Mutating a minibinder against a bS18 acetyltransferase

A loop tryptophan stands out in the binding site on [ribosomal protein bS18]-alanine N-acetyltransferase from a Nocardioidaceae bacterium. The site also takes in a pair of adjacent tyrosines, several helical residues and strands bearing charges of both signs. All structures and binding outcomes here are computed predictions, not measurements.

Target sequence: MRLRTARLDDVPALARLERDCFGDQAWSEAVVQAELADVPGIRYVVIAAEGDSLVGYGVLTVASETADIQRVAVAAGCRRRGTGRRLLAELLHEASRRGCSTVLLELAADNVAARALYAAAGLSTVTARQDYYGPGRDAVVMSRSLDGGTAGSE

Starting minibinder, 67 residues: GIFIRIERKKLKNGDIKIYIVIRDAFFDKKGHPMELEKIIILIVDKKGNISLESVFQVERPANQQYV

Computed backbone of the complex, before any changes:
Amino acid sequence: MRLRTARLDDVPALARLERDCFGDQAWSEAVVQAELADVPGIRYVVIAAEGDSLVGYGVLTVASETADIQRVAVAAGCRRRGTGRRLLAELLHEASRRGCSTVLLELAADNVAARALYAAAGLSTVTARQDYYGPGRDAVVMSRSLDGGTAGSE
Amino acid sequence: GIFIRIERKKLKNGDIKIYIVIRDAFFDKKGHPMELEKIIILIVDKKGNISLESVFQVERPANQQYV
């Protein structure tokens, strides 16, 4: 499994991964293309690949000293192989390289696997957003300070 | 609901770069969670003149994780 920066040629495969991971909540091809059009710039999009197959990706958005992790997605058949951890480590490293002091993200409060992944990387819950994904479906906001390096390398 | 974050960075030439991050969370007609993200970047020069550097905008299903 190797990490690389996404290219516009990846849009169809990324849109397929989105549908497989998120169903009716997937980002469309047009949305994926729009996210890639801001790279390099305020966005950083990284792909995890095994041979010619996309097995995951991550999206980072940077505004001055704050970075938002907007997406980490791993193909269902490839979960629990450390792909999510490697994608997260790369996004944190890029945020640090860009001089960010803080990383933020939102995720479903009941997403136990993702919360464990982010907590292991030193993020903690700083607030919740009631009904963010619908009635009774809260989000949590997790955050970490960046002090000149990523904790995930240790 | 609208969430706004404003950050600023002083550039080497004395100009100030202002980032306005707007994230408007809403539900579409089918009840799906959506977000409009808008990032406005302004430059304020040493005389106080404000100019628009960039606007980034996308509307999409709300951010989620699948790991």
């Amino acid at each position: 499994m190797r990490l690389r920066t996404a290219r516009l040629d990846d849009v169809p495969a990324l849109a397929r991964l989105e549908r497989d991971c998120f169903g009716d909540q997937a980002w469309s091809e047009a949305v994926v293309q729009a996210e890639l059009a801001d790279v390099p710039g305020i966005r950083y999009v990284v792909i995890a690949a095994e041979g010619d197959s996309l097995v995951g990706y991550g999206v980072l958005t940077v505004a001055s000293e704050t970075a938002d992790i907007q997406r980490v997605a791993v193909a269902a058949g490839c979960r629990r192989r450390g792909t999510g951890r490697r994608l997260l480590a790369e996004l944190l490293h890029e945020a640090s390289r860009r001089g960010c002091s803080t990383v933020l993200l939102e995720l479903a409060a009941d997403n136990v696997a993702a919360r464990a992944l982010y907590a292991a990387a030193g993020l903690s819950t700083v607030t919740a957003r009631q009904d963010y994904y619908g009635p009774g479906r809260d989000a949590v906001v997790m955050s970490r300070s960046l002090d000149g390096g990523t904790a995930g390398s240790e | 609901g609208i969430f706004i974050r404003i950050e600023r960075k002083k550039l080497k030439n004395g100009d100030i770069k202002i980032y306005i991050v707007i994230r408007d969370a809403f539900f579409d007609k089918k009840g799906h969670p959506m977000e409009l993200e808008k990032i406005i970047i302004l430059i304020v020069d040493k005389k106080g003149n404000i100019s628009l550097e960039s606007v980034f905008q996308v509307e999409r299903p709300a951010n989620q994780q699948y790991v």

Every mutation is in the binder. Each mutant is made from, and compared with, the baseline, which is the best design so far.

The mutant with glutamate in place of Arg8 and histidine in place of Phe56 is predicted to have enhanced affinity. On the binder's fourth strand, Phe56 only rests against target Asp38, whereas histidine also hydrogen-bonds to it and reaches target Ile42. Position 8 grazes target Ser64 either way. A polar ring plausibly suits the carboxylate better, though neither mutation is tested alone. Both enter the baseline.

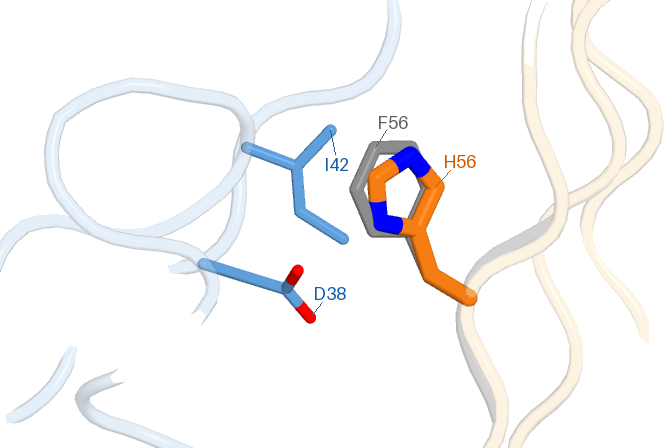
Histidine in place of Phe56 beside target Asp38 and Ile42, with the old side chain gray, the new one orange and target residues blue. These views use one predicted model apiece and draw its polar contacts as dashes; only those that persist from model to model count as bonds in the text.

Putting glutamate in place of Phe3, arginine in place of Pro61 and serine in place of Gln64 yields a binder expected to grip about as firmly as the baseline. Glu3 turns a packing contact with target Arg129 into a salt bridge. Arg61 keeps the backbone hydrogen bond to target Trp27, trading packing there for a bond to the Asp24 backbone. Ser64 leaves target Phe22 but adds a bond to Arg71. Gains and losses may cancel, and the baseline stays.

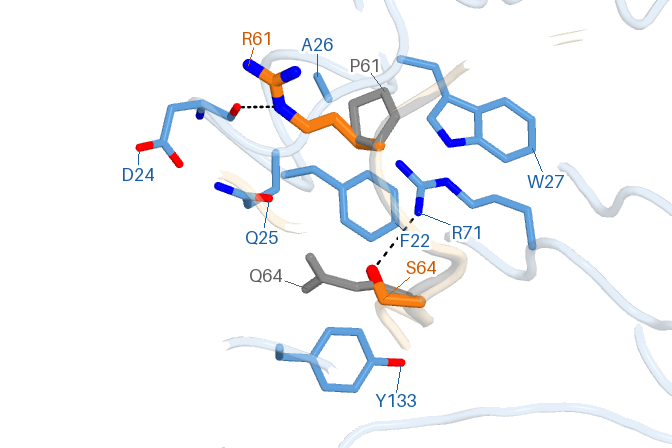
Serine in place of Gln64 and arginine in place of Pro61, with target Phe22, Asp24, Trp27 and Arg71.

Predicted affinity is roughly maintained with glutamate in place of Arg23 and lysine in place of Tyr66. On the second strand, Glu23 puts a negative charge by target Asp68 and Glu106, where arginine forms salt bridges; the contacts do not explain why this is tolerated. In the binder's tail, Lys66 loses target Ala76 and the hydrogen bond to Arg79, but retains backbone pairing with Val72 and Val74. Neither mutation is kept.

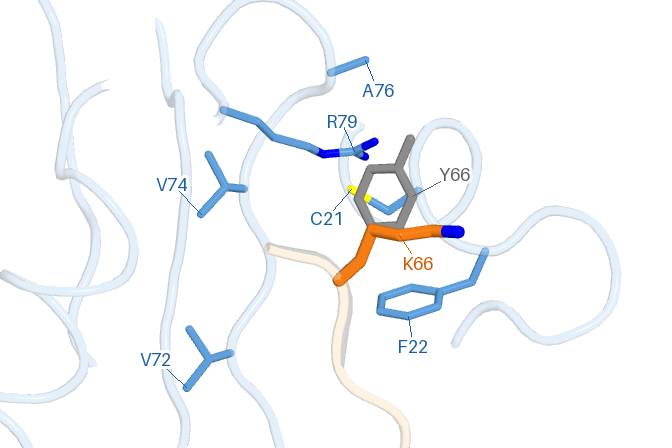
Lysine in place of Tyr66 among target Cys21, Phe22, Val72, Val74, Ala76 and Arg79.

With glutamine in place of Phe3, histidine in place of Arg5 and valine in place of Phe27, the target is predicted to be engaged worse than by the baseline. The binder's first strand loses its salt bridge to target Asp68 and most of its contact with Arg129. Val27 only skims the target's Tyr132 to Gly134 loop, which the larger phenylalanine lies against. Any of these losses could matter, and the mutant is dropped.

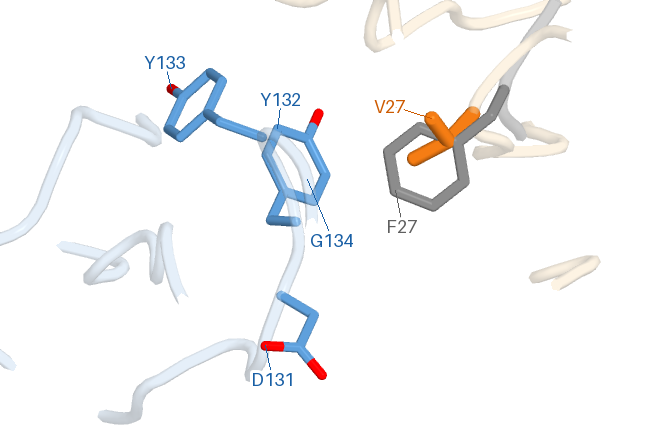
Valine in place of Phe27 beside target Asp131, Tyr132, Tyr133 and Gly134.

Modelled binding deteriorates with tyrosine in place of His32, serine in place of Pro33 and phenylalanine in place of Gln64. On the third strand, Tyr32 gains a hydrogen bond to target Asp24, but Ser33 gives up proline's fit against target Gln25 and Tyr133. Phe64 leaves target Phe22 and Tyr133 for Val72 and Tyr118 and loses its backbone bond to Arg71, suggesting that the bulky ring shifts the tail. The baseline stands.

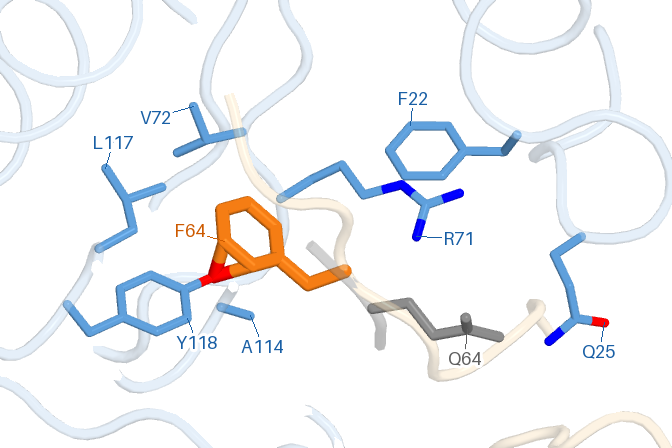
Phenylalanine in place of Gln64, with target Phe22, Arg71, Val72 and Tyr118.

A quick pass on leucine in place of both Arg5 and Lys9: this seems to hurt predicted binding badly. Leu5 touches target Ala63 instead of Thr66 and cannot form the salt bridge to Asp68. Lys9 has only a glancing contact with target Ser64 to lose, so Arg5 is the likelier cause, although contacts also shift across the interface. Neither leucine is kept.

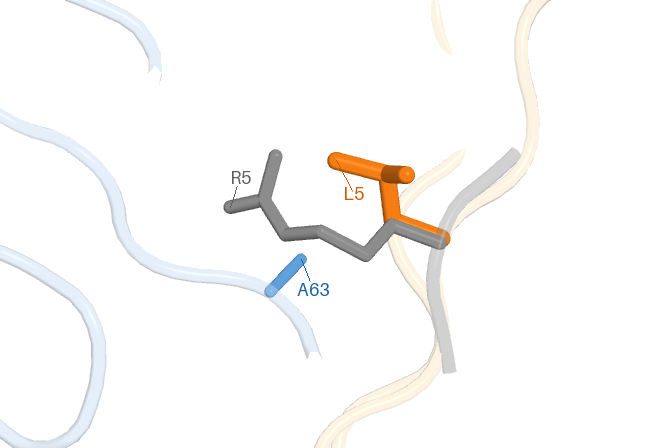
Leucine in place of Arg5 near target Ala63, with the old binder laid onto the new pose.

The mutant with tyrosine in place of His32, aspartate in place of Glu59 and glycine in place of Pro61 is predicted to have much lower affinity. Tyr32 again bonds to target Asp24, and position 59 remains at the fringe of target Val31. Gly61 keeps the backbone bond to target Trp27 but has no ring to set against it or Gln25. Lost packing and a looser backbone may be responsible, though glycine is not isolated. The baseline is unchanged.

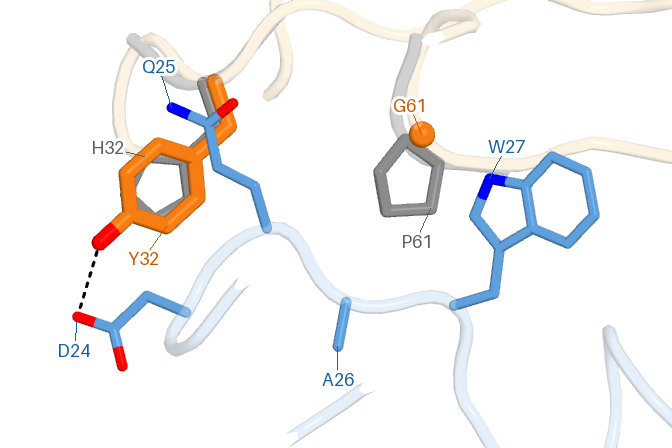
Glycine in place of Pro61 and tyrosine in place of His32, with target Asp24, Gln25, Ala26 and Trp27.

Glutamine in place of Gly1 with glutamate in place of Arg23 yields a binder modelled to grip about as firmly as the baseline. Position 1 makes no lasting contact in either form. Glu23 again faces the target's acidic Asp68 and Glu106, but this time forms a salt bridge with Arg129. This mixed patch appears to accept either charge. The mutations are not carried forward.

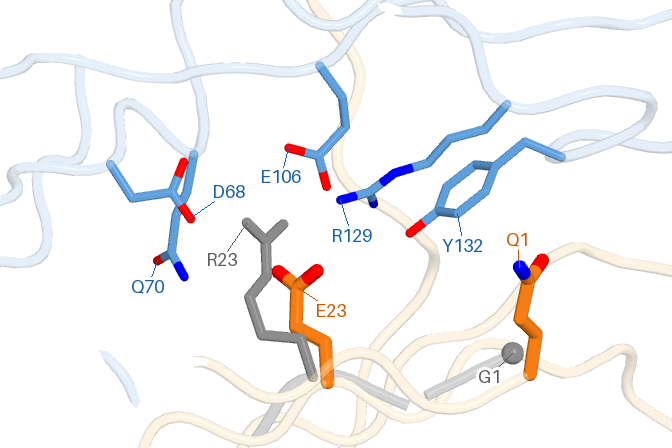
Glutamate in place of Arg23 and glutamine in place of Gly1, with target Asp68, Glu106 and Arg129.

Computed affinity holds about level with aspartate in place of Glu8, alanine in place of Asn63 and glutamate in place of Gln64. Asp8 bonds through its backbone to target Ser64. Ala63 loses contact with target Gln70, while Glu64 exchanges packing against target Tyr133 for hydrogen bonds to Ala108 and Asn111. Both tail residues retain their backbone bonds, which may explain the tolerance. The baseline stays.

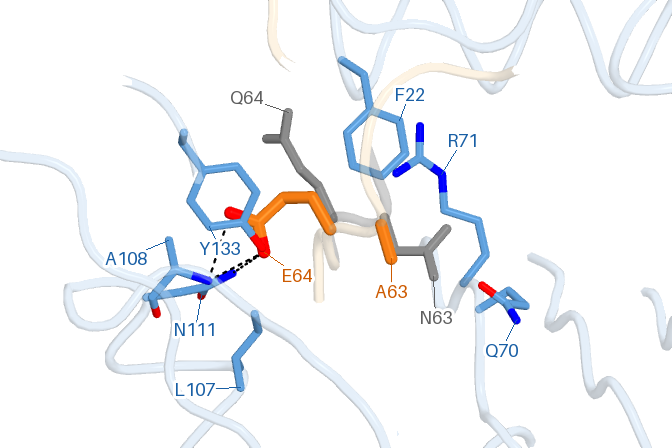
Glutamate in place of Gln64 and alanine in place of Asn63, with target Gln70, Arg71, Ala108, Asn111 and Tyr133.

With isoleucine in place of Val21 and proline in place of Tyr66, the target is expected to be engaged less well. Ile21 makes fuller contact with target Ala63. Pro66 still touches target Cys21 and Phe22, but loses Ala76, Arg79 and the backbone pairing with Val72 and Val74. Proline has no amide hydrogen to donate, and the tolerated lysine preserves that pairing, so the backbone is the probable issue. The mutant is set aside.

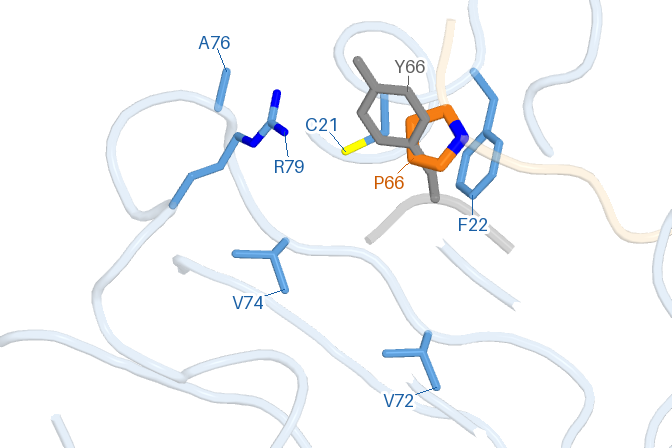
Proline in place of Tyr66, with target Cys21, Phe22, Val72 and Val74.

Predicted binding improves with arginine in place of Lys17 and lysine in place of both Arg60 and Tyr66. Position 17 has no stable contact before or after. Lys60 reproduces arginine's interactions, lying against target Trp27 and Val31, pairing with target Glu35 and bonding to Gln70. Lys66 keeps its backbone pairing despite the nearby positive charge of target Arg79, and binder Asn63 gains a hydrogen bond to target Glu106. These contacts do not clearly account for the gain. All three mutations join the baseline.

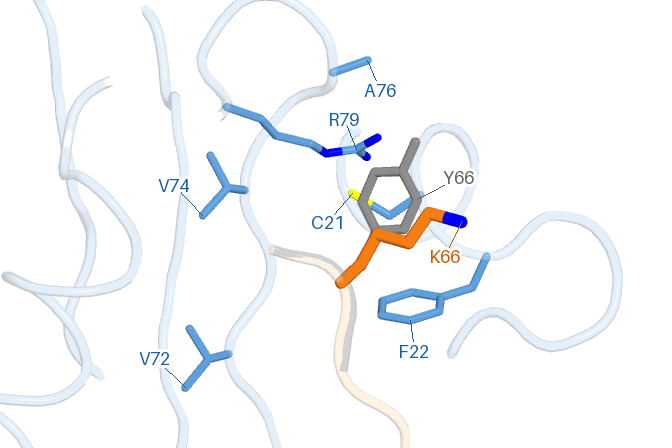
Lysine in place of Tyr66 beside target Cys21, Phe22, Val72, Val74 and Arg79.

A quick pass on glutamine in place of Lys60 and asparagine in place of Gln64: modelled binding seems to suffer greatly. Gln60 still lies against target Trp27 and Val31 but loses the salt bridge to target Glu35 and the bond to Gln70. Neighbouring binder Pro61 also loses its backbone bond to target Trp27. Asn64 trades target Phe22 for the Ala108 backbone. Since position 64 accepts other polar residues, the missing positive charge is the stronger suspect. Neither mutation is kept.

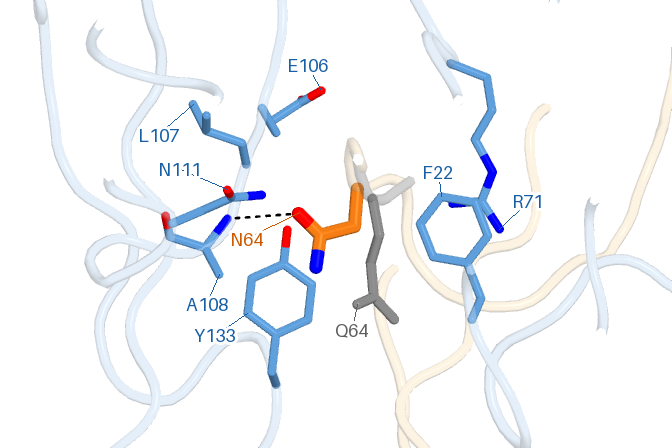
Asparagine in place of Gln64, with target Phe22, Arg71, Ala108 and Tyr133.

The mutant with tyrosine in place of Phe27, serine in place of His56 and arginine in place of Pro61 has sharply lower computed affinity. Tyr27 bonds to the backbone of target Asp131 and Gly134 but comes off Tyr133. The short Ser56 loses the bond to target Asp38 and scarcely reaches Ile42. Arg61 again forgoes packing against target Trp27, but it appears earlier in a neutral mutant, which points more toward positions 56 and 27. The baseline stands.

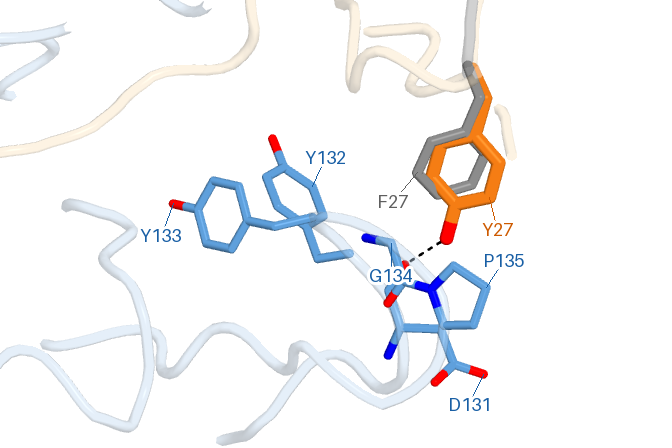
Tyrosine in place of Phe27 along the target loop from Asp131 to Pro135.

Leucine in place of both Glu37 and Lys60, with histidine in place of Gln65, yields a binder predicted to grip less firmly. Leu37, on the third strand, loses the salt bridge to target Arg43, Leu60 loses the one to target Glu35, and neither bonds to target Gln70. His65 keeps glutamine's hydrogen bonds and additionally reaches target Ile69, Glu106 and Leu107, apparently without making up for the lost charges. The mutant is dropped.

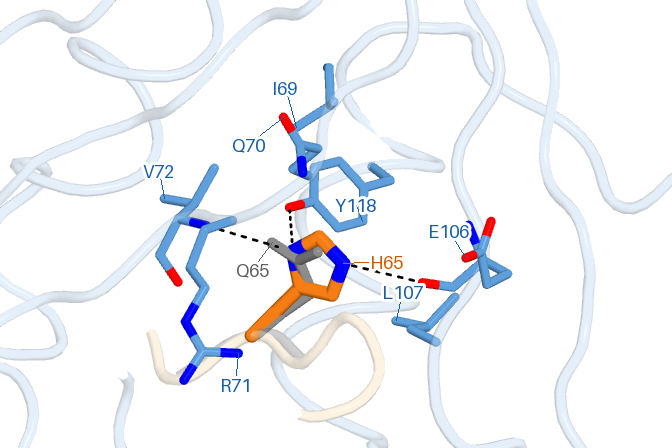
Histidine in place of Gln65 among target Ile69, Arg71, Val72, Glu106, Leu107 and Tyr118.

Expected affinity decreases with asparagine in place of Glu7, serine in place of Ala25 and lysine in place of Phe27. The shorter Asn7 loses the hydrogen bonds to target Glu65 and Thr66. Ser25 hardly meets target Tyr132, and Lys27 bonds to that residue's backbone instead of covering Tyr133 and Gly134. Polar side chains may suit this aromatic loop poorly, but their effect cannot be separated from that of Asn7. None is carried forward.

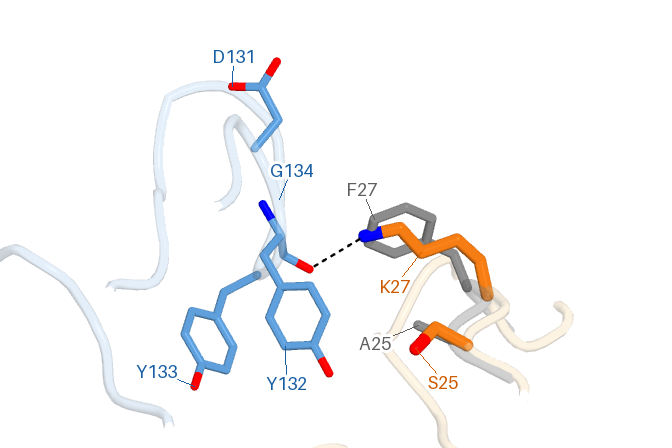
Lysine in place of Phe27 and serine in place of Ala25, with target Asp131, Tyr132, Tyr133 and Gly134.

With phenylalanine in place of Tyr19, aspartate in place of Glu59 and isoleucine in place of Val67, modelled engagement is worse than the baseline's. Phe19 keeps its contacts with target Ala63 and Ser64, and Asp59 stays marginal. At the tail's tip, Ile67 exchanges target Ala113 for Tyr118 while remaining against Val72, Ala114 and Leu117. Such small changes leave the decline unexplained, and the baseline stays.

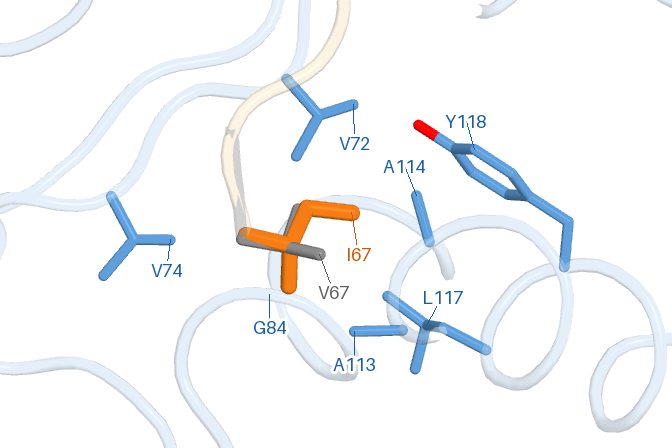
Isoleucine in place of Val67 among target Val72, Ala113, Ala114, Leu117 and Tyr118.

The best design overall is the eleventh mutant, which differs from the start by Glu8, Arg17, His56, Lys60 and Lys66. It is predicted to bind far better than the starting design, and its interface is modelled with confidence.

Final sequence: GIFIRIEEKKLKNGDIRIYIVIRDAFFDKKGHPMELEKIIILIVDKKGNISLESVHQVEKPANQQKV

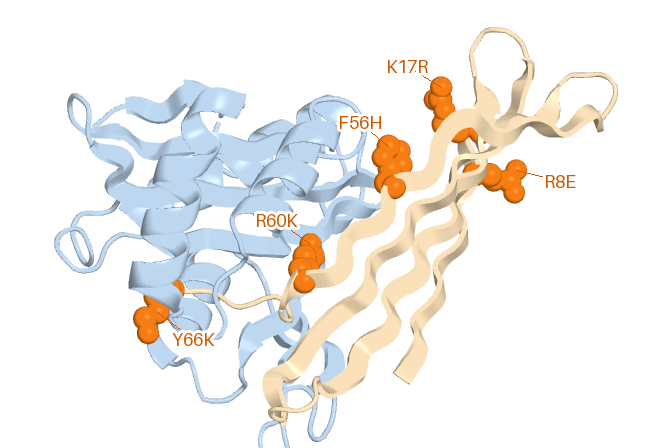
The final complex, with the target pale blue, the binder pale orange and side chains that differ from the start as orange spheres.

The predictions favor a binder whose strands match the target's charges and whose tail bonds to the target's backbone. Because mutations come in groups, each position's role is an inference. The favored polar residues are Arg5 for target Asp68, Glu7 for target Glu65 and Thr66, Glu37 for target Arg43, and His56 for target Asp38. Position 60 appears to need a long, positive side chain that lies along target Trp27 and reaches target Glu35. For packing, the predictions favor binder Pro61 against target Trp27, binder Ala25, Phe27 and Pro33 against the target's tyrosine loop, and valine at the tail's tip.

Binder position 23 tolerates either charge, position 64 takes glutamine, serine or glutamate, and position 66 takes tyrosine or lysine with its pairing to target Val72 and Val74 intact. The predictions disfavor removing the charge at binder positions 5, 7, 37 or 60, replacing Phe27, and placing serine at 56, glycine at 61, phenylalanine at 64 or proline at 66.